# Interface mutations in a minibinder against a DUF4276 family protein

The target is a DUF4276 family protein from a Thermoplasmata archaeon.

Target sequence: MERRPLFIFVEGEDDERFFSTVVVPLVRDRYTARIVKWRRMRKEKIENYLRSAEGMGAEYIFVADIDTSKSVREKKRKIKKEVRNIKMDRIAVVVREIESWYLAGLDKDAERELRIPHFERTDELTKEKFDSIMPERFAPRRDFMVEILKRFSVEVAERKNGSFREFMEKFVK

Starting binder sequence: MTEKELVKKVEKFDEESSDEEIKDFVIAIVESDLSIQKKKYLLAILFMNVGPGSEPFAVNVVKYLEKKQ

None of these binders has been made or assayed, so all structures and binding effects are predictions.

## The hydrophobic surface around target Phe7 and Met56

The first candidate mutates binder methionine 48 to valine. In the starting design, the initial baseline, this helix 3 residue lies against target Phe7, Tyr49 and Ala53. The variant's predicted binding is far weaker, and valine is discarded. No reliable complex emerges, perhaps because a short, branched side chain cannot reach the surface that methionine covers.

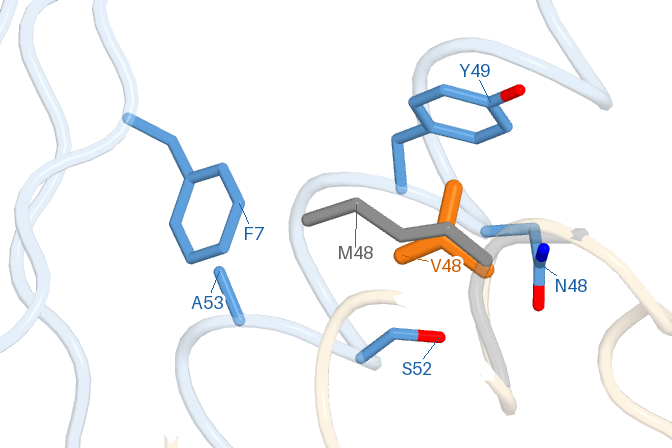
Binder methionine 48 (gray) to valine (orange), overlaid on the earlier pose, with target Phe7, Asn48, Tyr49, Ser52 and Ala53 (blue). Here and below, any dashes link polar atoms that lie close in one sampled model; the description keeps to bonds found in a majority of the models.

In binder helix 4, valine 62 to asparagine replaces a side chain resting on target Met56. The predicted outcome is a gain of affinity, and this candidate becomes the baseline. Asn62 touches target Gly55 as well as Met56, and its amide may suit the partly polar end of that target helix.

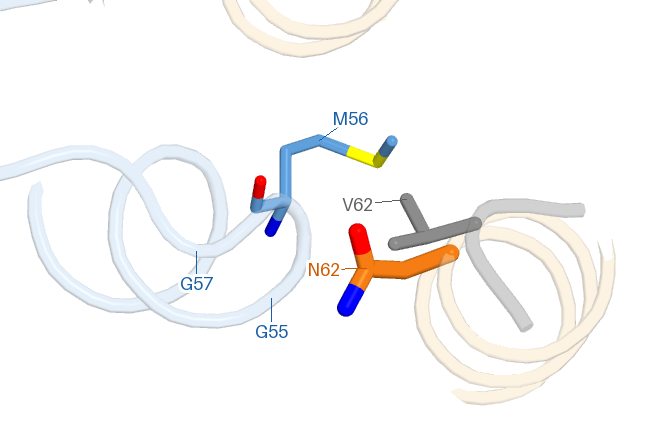
Binder valine 62 to asparagine, with target Gly55, Met56 and Gly57.

Binder valine 61 to isoleucine enlarges a neighbour that only grazes target Met56. The mutation is computed to be roughly affinity-neutral and is not kept. Isoleucine's contact is equally marginal, so its extra carbon probably buries little target surface.

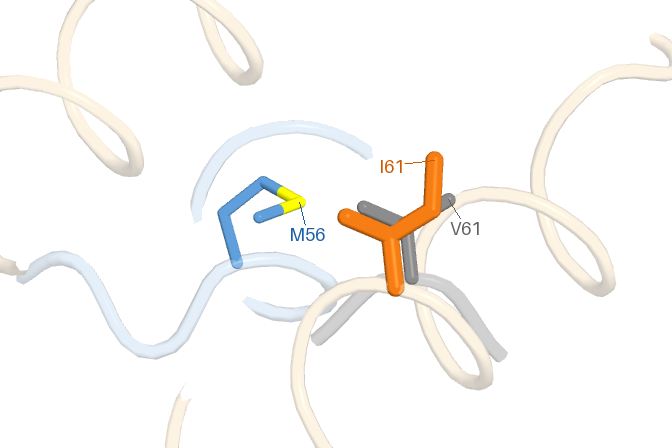
Binder valine 61 to isoleucine, with target Met56.

The next candidate combines binder tyrosine 41 to lysine, methionine 48 to lysine and asparagine 62 to glutamine. Tyr41 covers target Pro5, Phe7, Thr32 and Arg34, while the other two meet the patches just described. Given these mutations, the binder is expected to bind far worse, so the baseline stands. No dependable placement is found. Burying two charges is plausibly costly, although the three effects cannot be separated here.

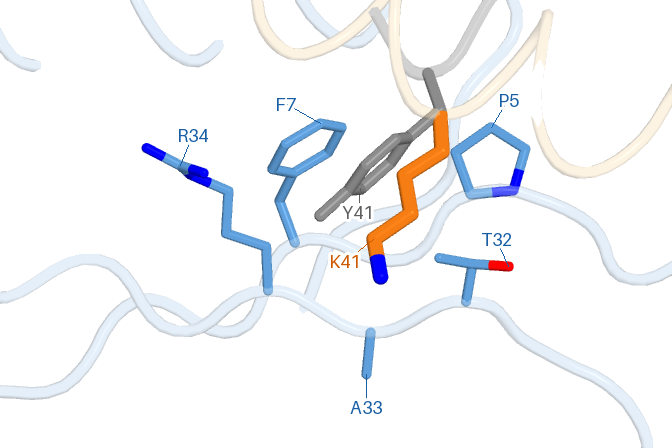
Binder tyrosine 41 to lysine, overlaid on the earlier pose, with target Pro5, Phe7, Thr32, Ala33 and Arg34.

Binder tyrosine 41 to arginine, alanine 44 to tryptophan and methionine 48 to leucine all alter helix 3, where Ala44 sits against target Phe7 and Met56. The modelled hold on the target is much weaker, and none is retained. The new contacts are uncertain. Tryptophan may overfill alanine's space, but either accompanying mutation could also contribute.

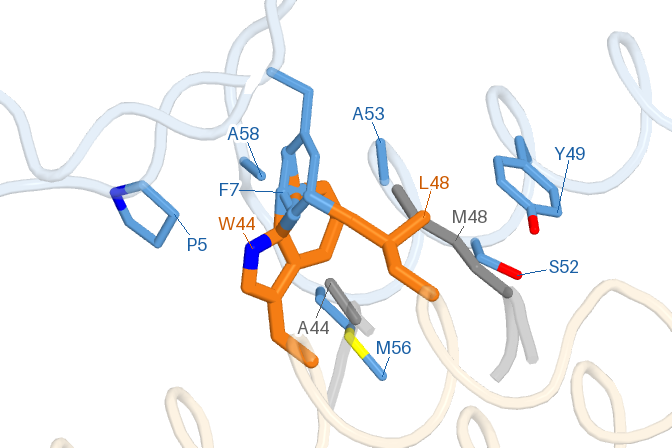
Binder alanine 44 to tryptophan and methionine 48 to leucine, with target residues including Phe7, Tyr49, Ala53 and Met56.

## The edges at target Asn48 and Arg34

At the start of binder helix 4, a candidate introduces serine 54 to alanine, glutamate 55 to glycine and proline 56 to isoleucine. Of the old residues, only Glu55 steadily engages the target, lying against Arg51 and forming a salt bridge with it. The trio is predicted to make the binder superior to the baseline and is carried forward.

The salt bridge disappears, as does the contact of binder Pro52 with target Asn48, and Ile56 merely brushes target Arg51. Instead, the backbones of binder Phe47, Gly51, Gly53, Ala54 and Gly55 form hydrogen bonds with target Asn48. The turn seemingly settles around this residue, whose amide can both donate and accept hydrogen bonds. Glycine's flexibility or proline's removal might permit that, but no single mutation can be credited.

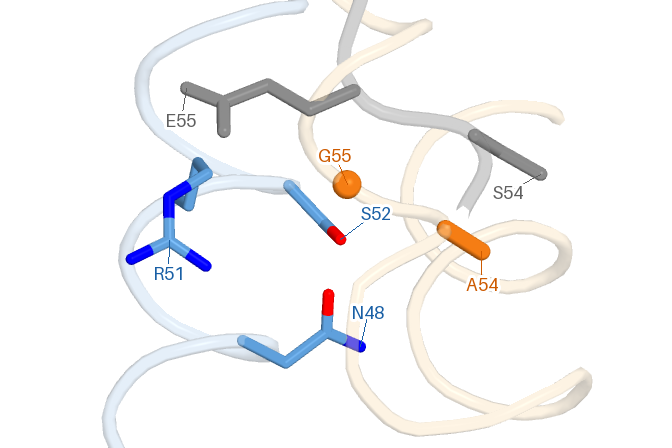
Binder glutamate 55 to glycine and serine 54 to alanine, with target Asn48, Arg51 and Ser52.

Binder glutamate 11 to aspartate comes next, with valine 26 to isoleucine and valine 30 to leucine. Glu11 forms a salt bridge with target Arg34, whereas neither valine has a persistent target contact. Predicted binding is on par with the baseline, which stays in place. Asp11 preserves the bridge and the two helix 2 positions remain uninvolved, which probably explains the tie.

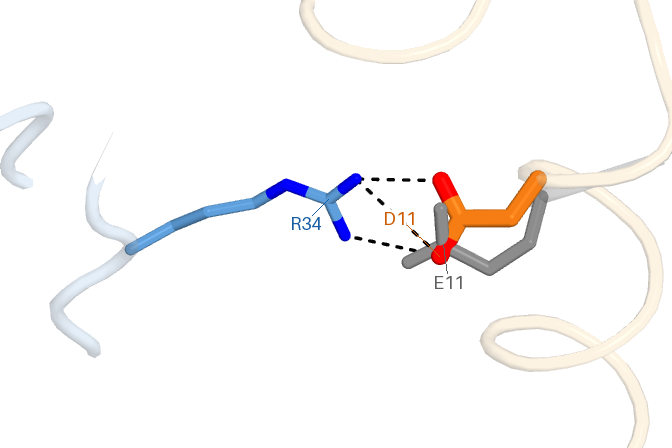
Binder glutamate 11 to aspartate in the combined candidate, with target Arg34.

Binder glutamate 11 to aspartate is then tried alone, shortening the partner of target Arg34. The prediction is essentially no change in affinity, and Glu11 remains. The salt bridge again persists, suggesting that either acidic side chain can reach.

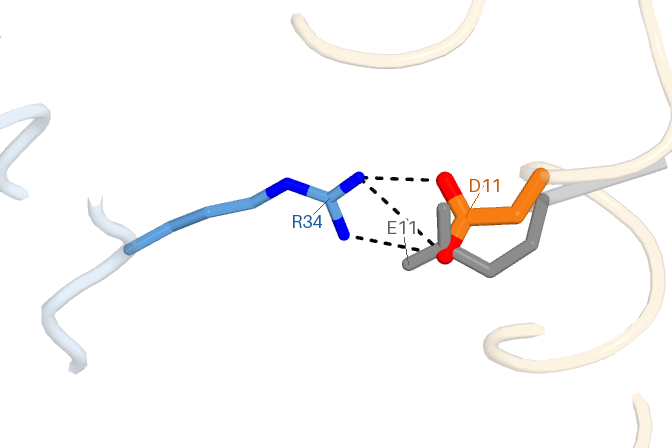
Binder glutamate 11 to aspartate alone, with target Arg34.

## Binder helices 3 and 4 and their connecting turn

Binder valine 50 to glycine removes a helix 3 side chain with no lasting target contact. The mutation is computed to be strongly affinity-reducing and is dropped. No credible complex results, and direct contacts do not explain the loss. Valine may support the binder's fold beside the turn.

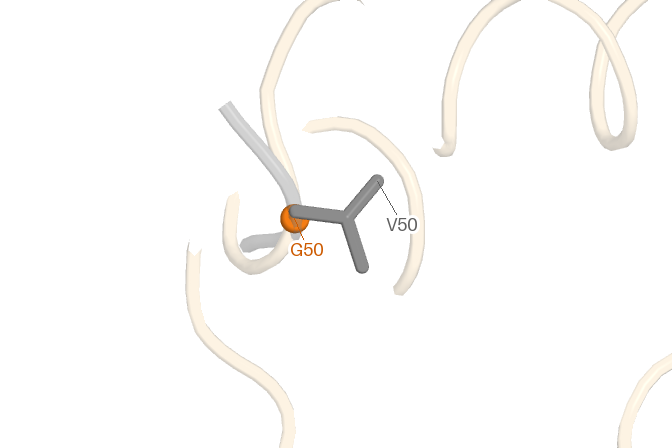
Binder valine 50 to glycine, overlaid on the earlier pose, with no target residue near enough to draw.

Binder asparagine 62 to threonine revisits a position that, in the current baseline, rests on target Met56 alone. With threonine, the binder is expected to bind far worse, so Asn62 stays. The variant's placement is unresolved. Branching alone is an unconvincing explanation, since the similarly shaped valine is accommodated in the starting design.

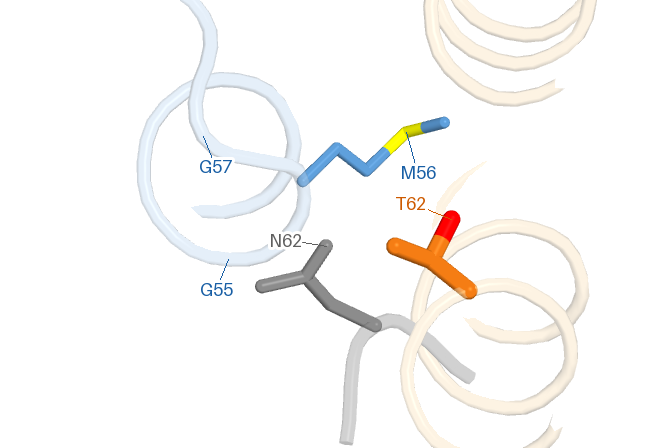
Binder asparagine 62 to threonine, with target Gly55, Met56 and Gly57.

Binder alanine 58 to valine adds two methyl groups where helix 4 meets target Ser52, Gly55 and Met56. The predicted hold is much weaker, and alanine is kept. No convincing arrangement is found, possibly because the helices approach too closely to admit valine.

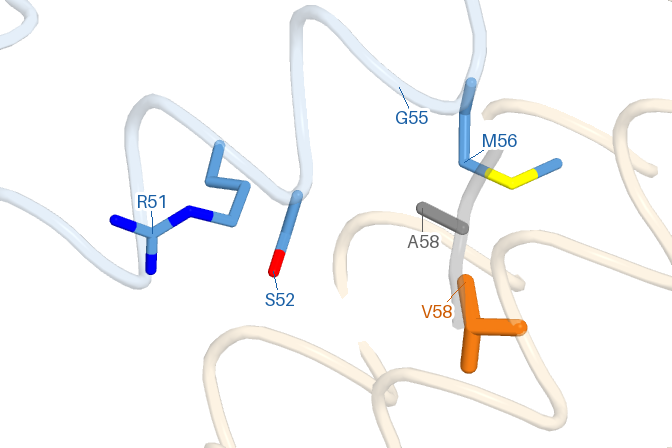
Binder alanine 58 to valine, overlaid on the earlier pose, with target Arg51, Ser52, Gly55 and Met56.

Another candidate joins binder glutamine 37 to arginine, alanine 44 to leucine and alanine 54 to serine. Gln37 lies along target Glu2, Arg3 and Arg4, Ala44 meets target Phe7 and Met56, and Ala54's backbone bonds to target Asn48. The combination is modelled as far inferior to the baseline and is set aside. Its geometry is uncertain, but crowding by leucine and repulsion between arginines are both plausible.

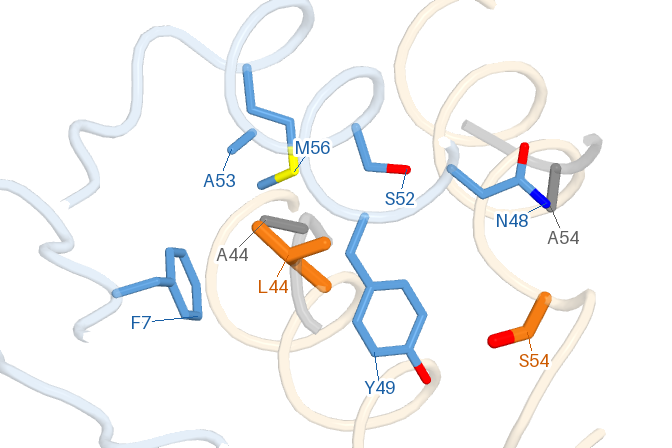
Binder alanine 44 to leucine and alanine 54 to serine, with target residues including Phe7, Asn48 and Met56.

Binder phenylalanine 47 to asparagine, glycine 53 to leucine and alanine 58 to phenylalanine follow together. Phe47 and Gly53 make backbone hydrogen bonds to target Asn48, while Phe47 and Ala58 both touch target Met56. Predicted binding is far weaker, leaving the baseline unchanged. No trustworthy contacts emerge. Excess bulk at position 58 would agree with the valine result, though lost aromatic packing or a strained turn could contribute.

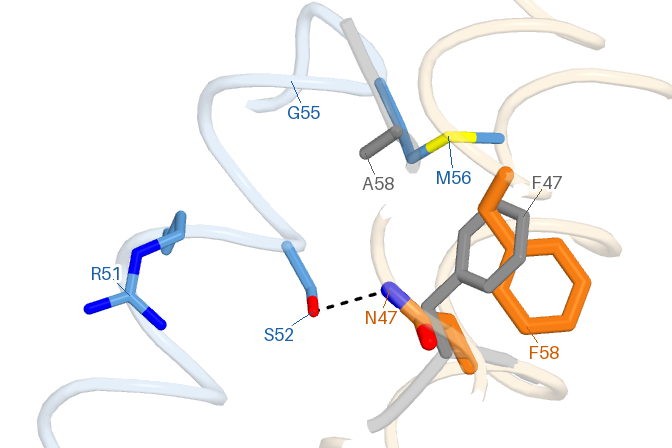
Binder alanine 58 to phenylalanine and phenylalanine 47 to asparagine, with target Arg51, Ser52, Gly55 and Met56.

The following candidate carries binder lysine 40 to asparagine, tyrosine 41 to lysine and valine 59 to alanine. Lys40 leans on target Met56, Tyr41 spans the target strands, and Val59 skims target Gly55. The predicted outcome is a large loss of affinity, and the mutations are discarded. No clear binding mode remains, perhaps reflecting reduced nonpolar coverage.

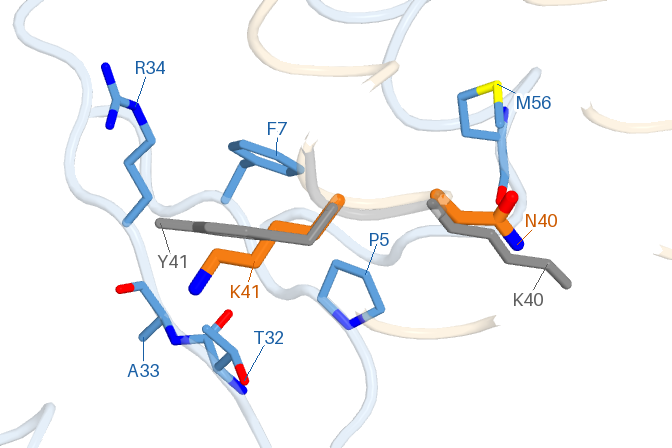
Binder tyrosine 41 to lysine and lysine 40 to asparagine, overlaid on the earlier pose, with target residues including Pro5, Phe7, Arg34 and Met56.

Binder valine 10 to leucine accompanies glycine 55 to glutamate and asparagine 62 to glutamate. Val10 has no regular target partner, binder Gly55 bonds to target Asn48, and Asn62 touches target Met56. The set is computed to be strongly affinity-reducing and is not adopted. The complex is poorly defined. Glutamate at position 55 might disturb the turn, but earlier baselines tolerate it, so the other mutations may matter as much.

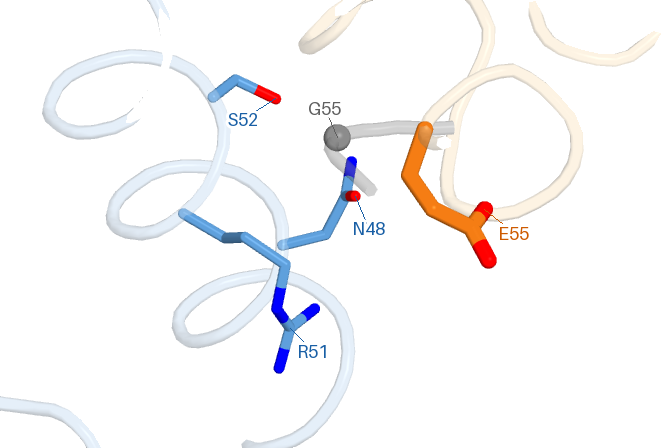
Binder glycine 55 to glutamate, overlaid on the earlier pose, with target Asn48, Arg51 and Ser52.

Binder tyrosine 41 to lysine, on its own, replaces the ring over target Pro5, Phe7, Thr32 and Arg34. This binder is expected to bind far worse, and Tyr41 is retained. The single mutation suffices to leave no reliable complex. Lysine lacks a broad aromatic face, and its charge is probably unwelcome beside target Arg34, reasoning that also fits the earlier arginine.

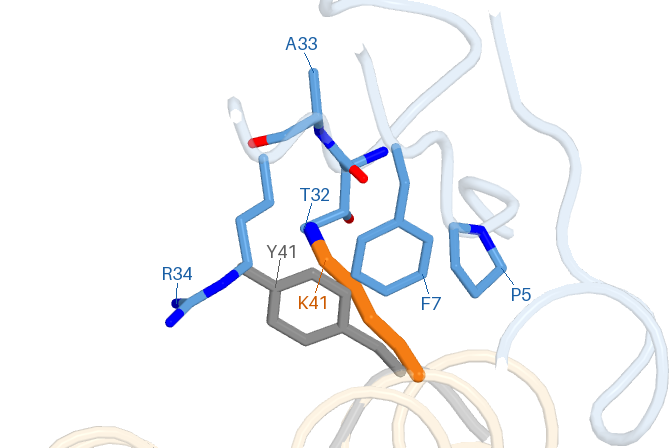
Binder tyrosine 41 to lysine alone, overlaid on the earlier pose, with target Pro5, Phe7, Thr32, Ala33 and Arg34.

## The interface as a whole

The best design carries valine 62 to asparagine, serine 54 to alanine, glutamate 55 to glycine and proline 56 to isoleucine. It is predicted to bind far better than the start, with a confidently modelled interface.

Final binder sequence: MTEKELVKKVEKFDEESSDEEIKDFVIAIVESDLSIQKKKYLLAILFMNVGPGAGIFAVNVNKYLEKKQ

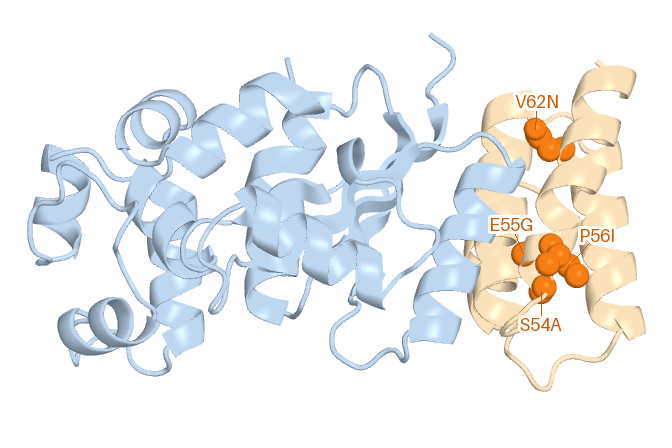
The final complex, with the target pale blue, the binder pale orange and side chains that differ from the start as orange spheres.

The predictions favor a binder that covers target Phe7 and its neighbours with aromatic Tyr41 and long, flexible Met48, assisted by Ile45. Binder Lys40, Leu43 and Phe47 surround target Met56, with alanine preferred at position 58 and, less certainly, at 44. Asparagine is the best residue tried at 62. At the edges, they favor a turn whose backbone bonds to target Asn48, obtained with binder Ala54, Gly55 and Ile56 together, and accept either acidic residue opposite target Arg34.

Individually, the predictions disfavor lysine at binder position 41, valine at 48 or 58, glycine at 50 and threonine at 62. Bulk at position 44 and charge at 48 also appear unfavorable, although that evidence comes only from combined mutations.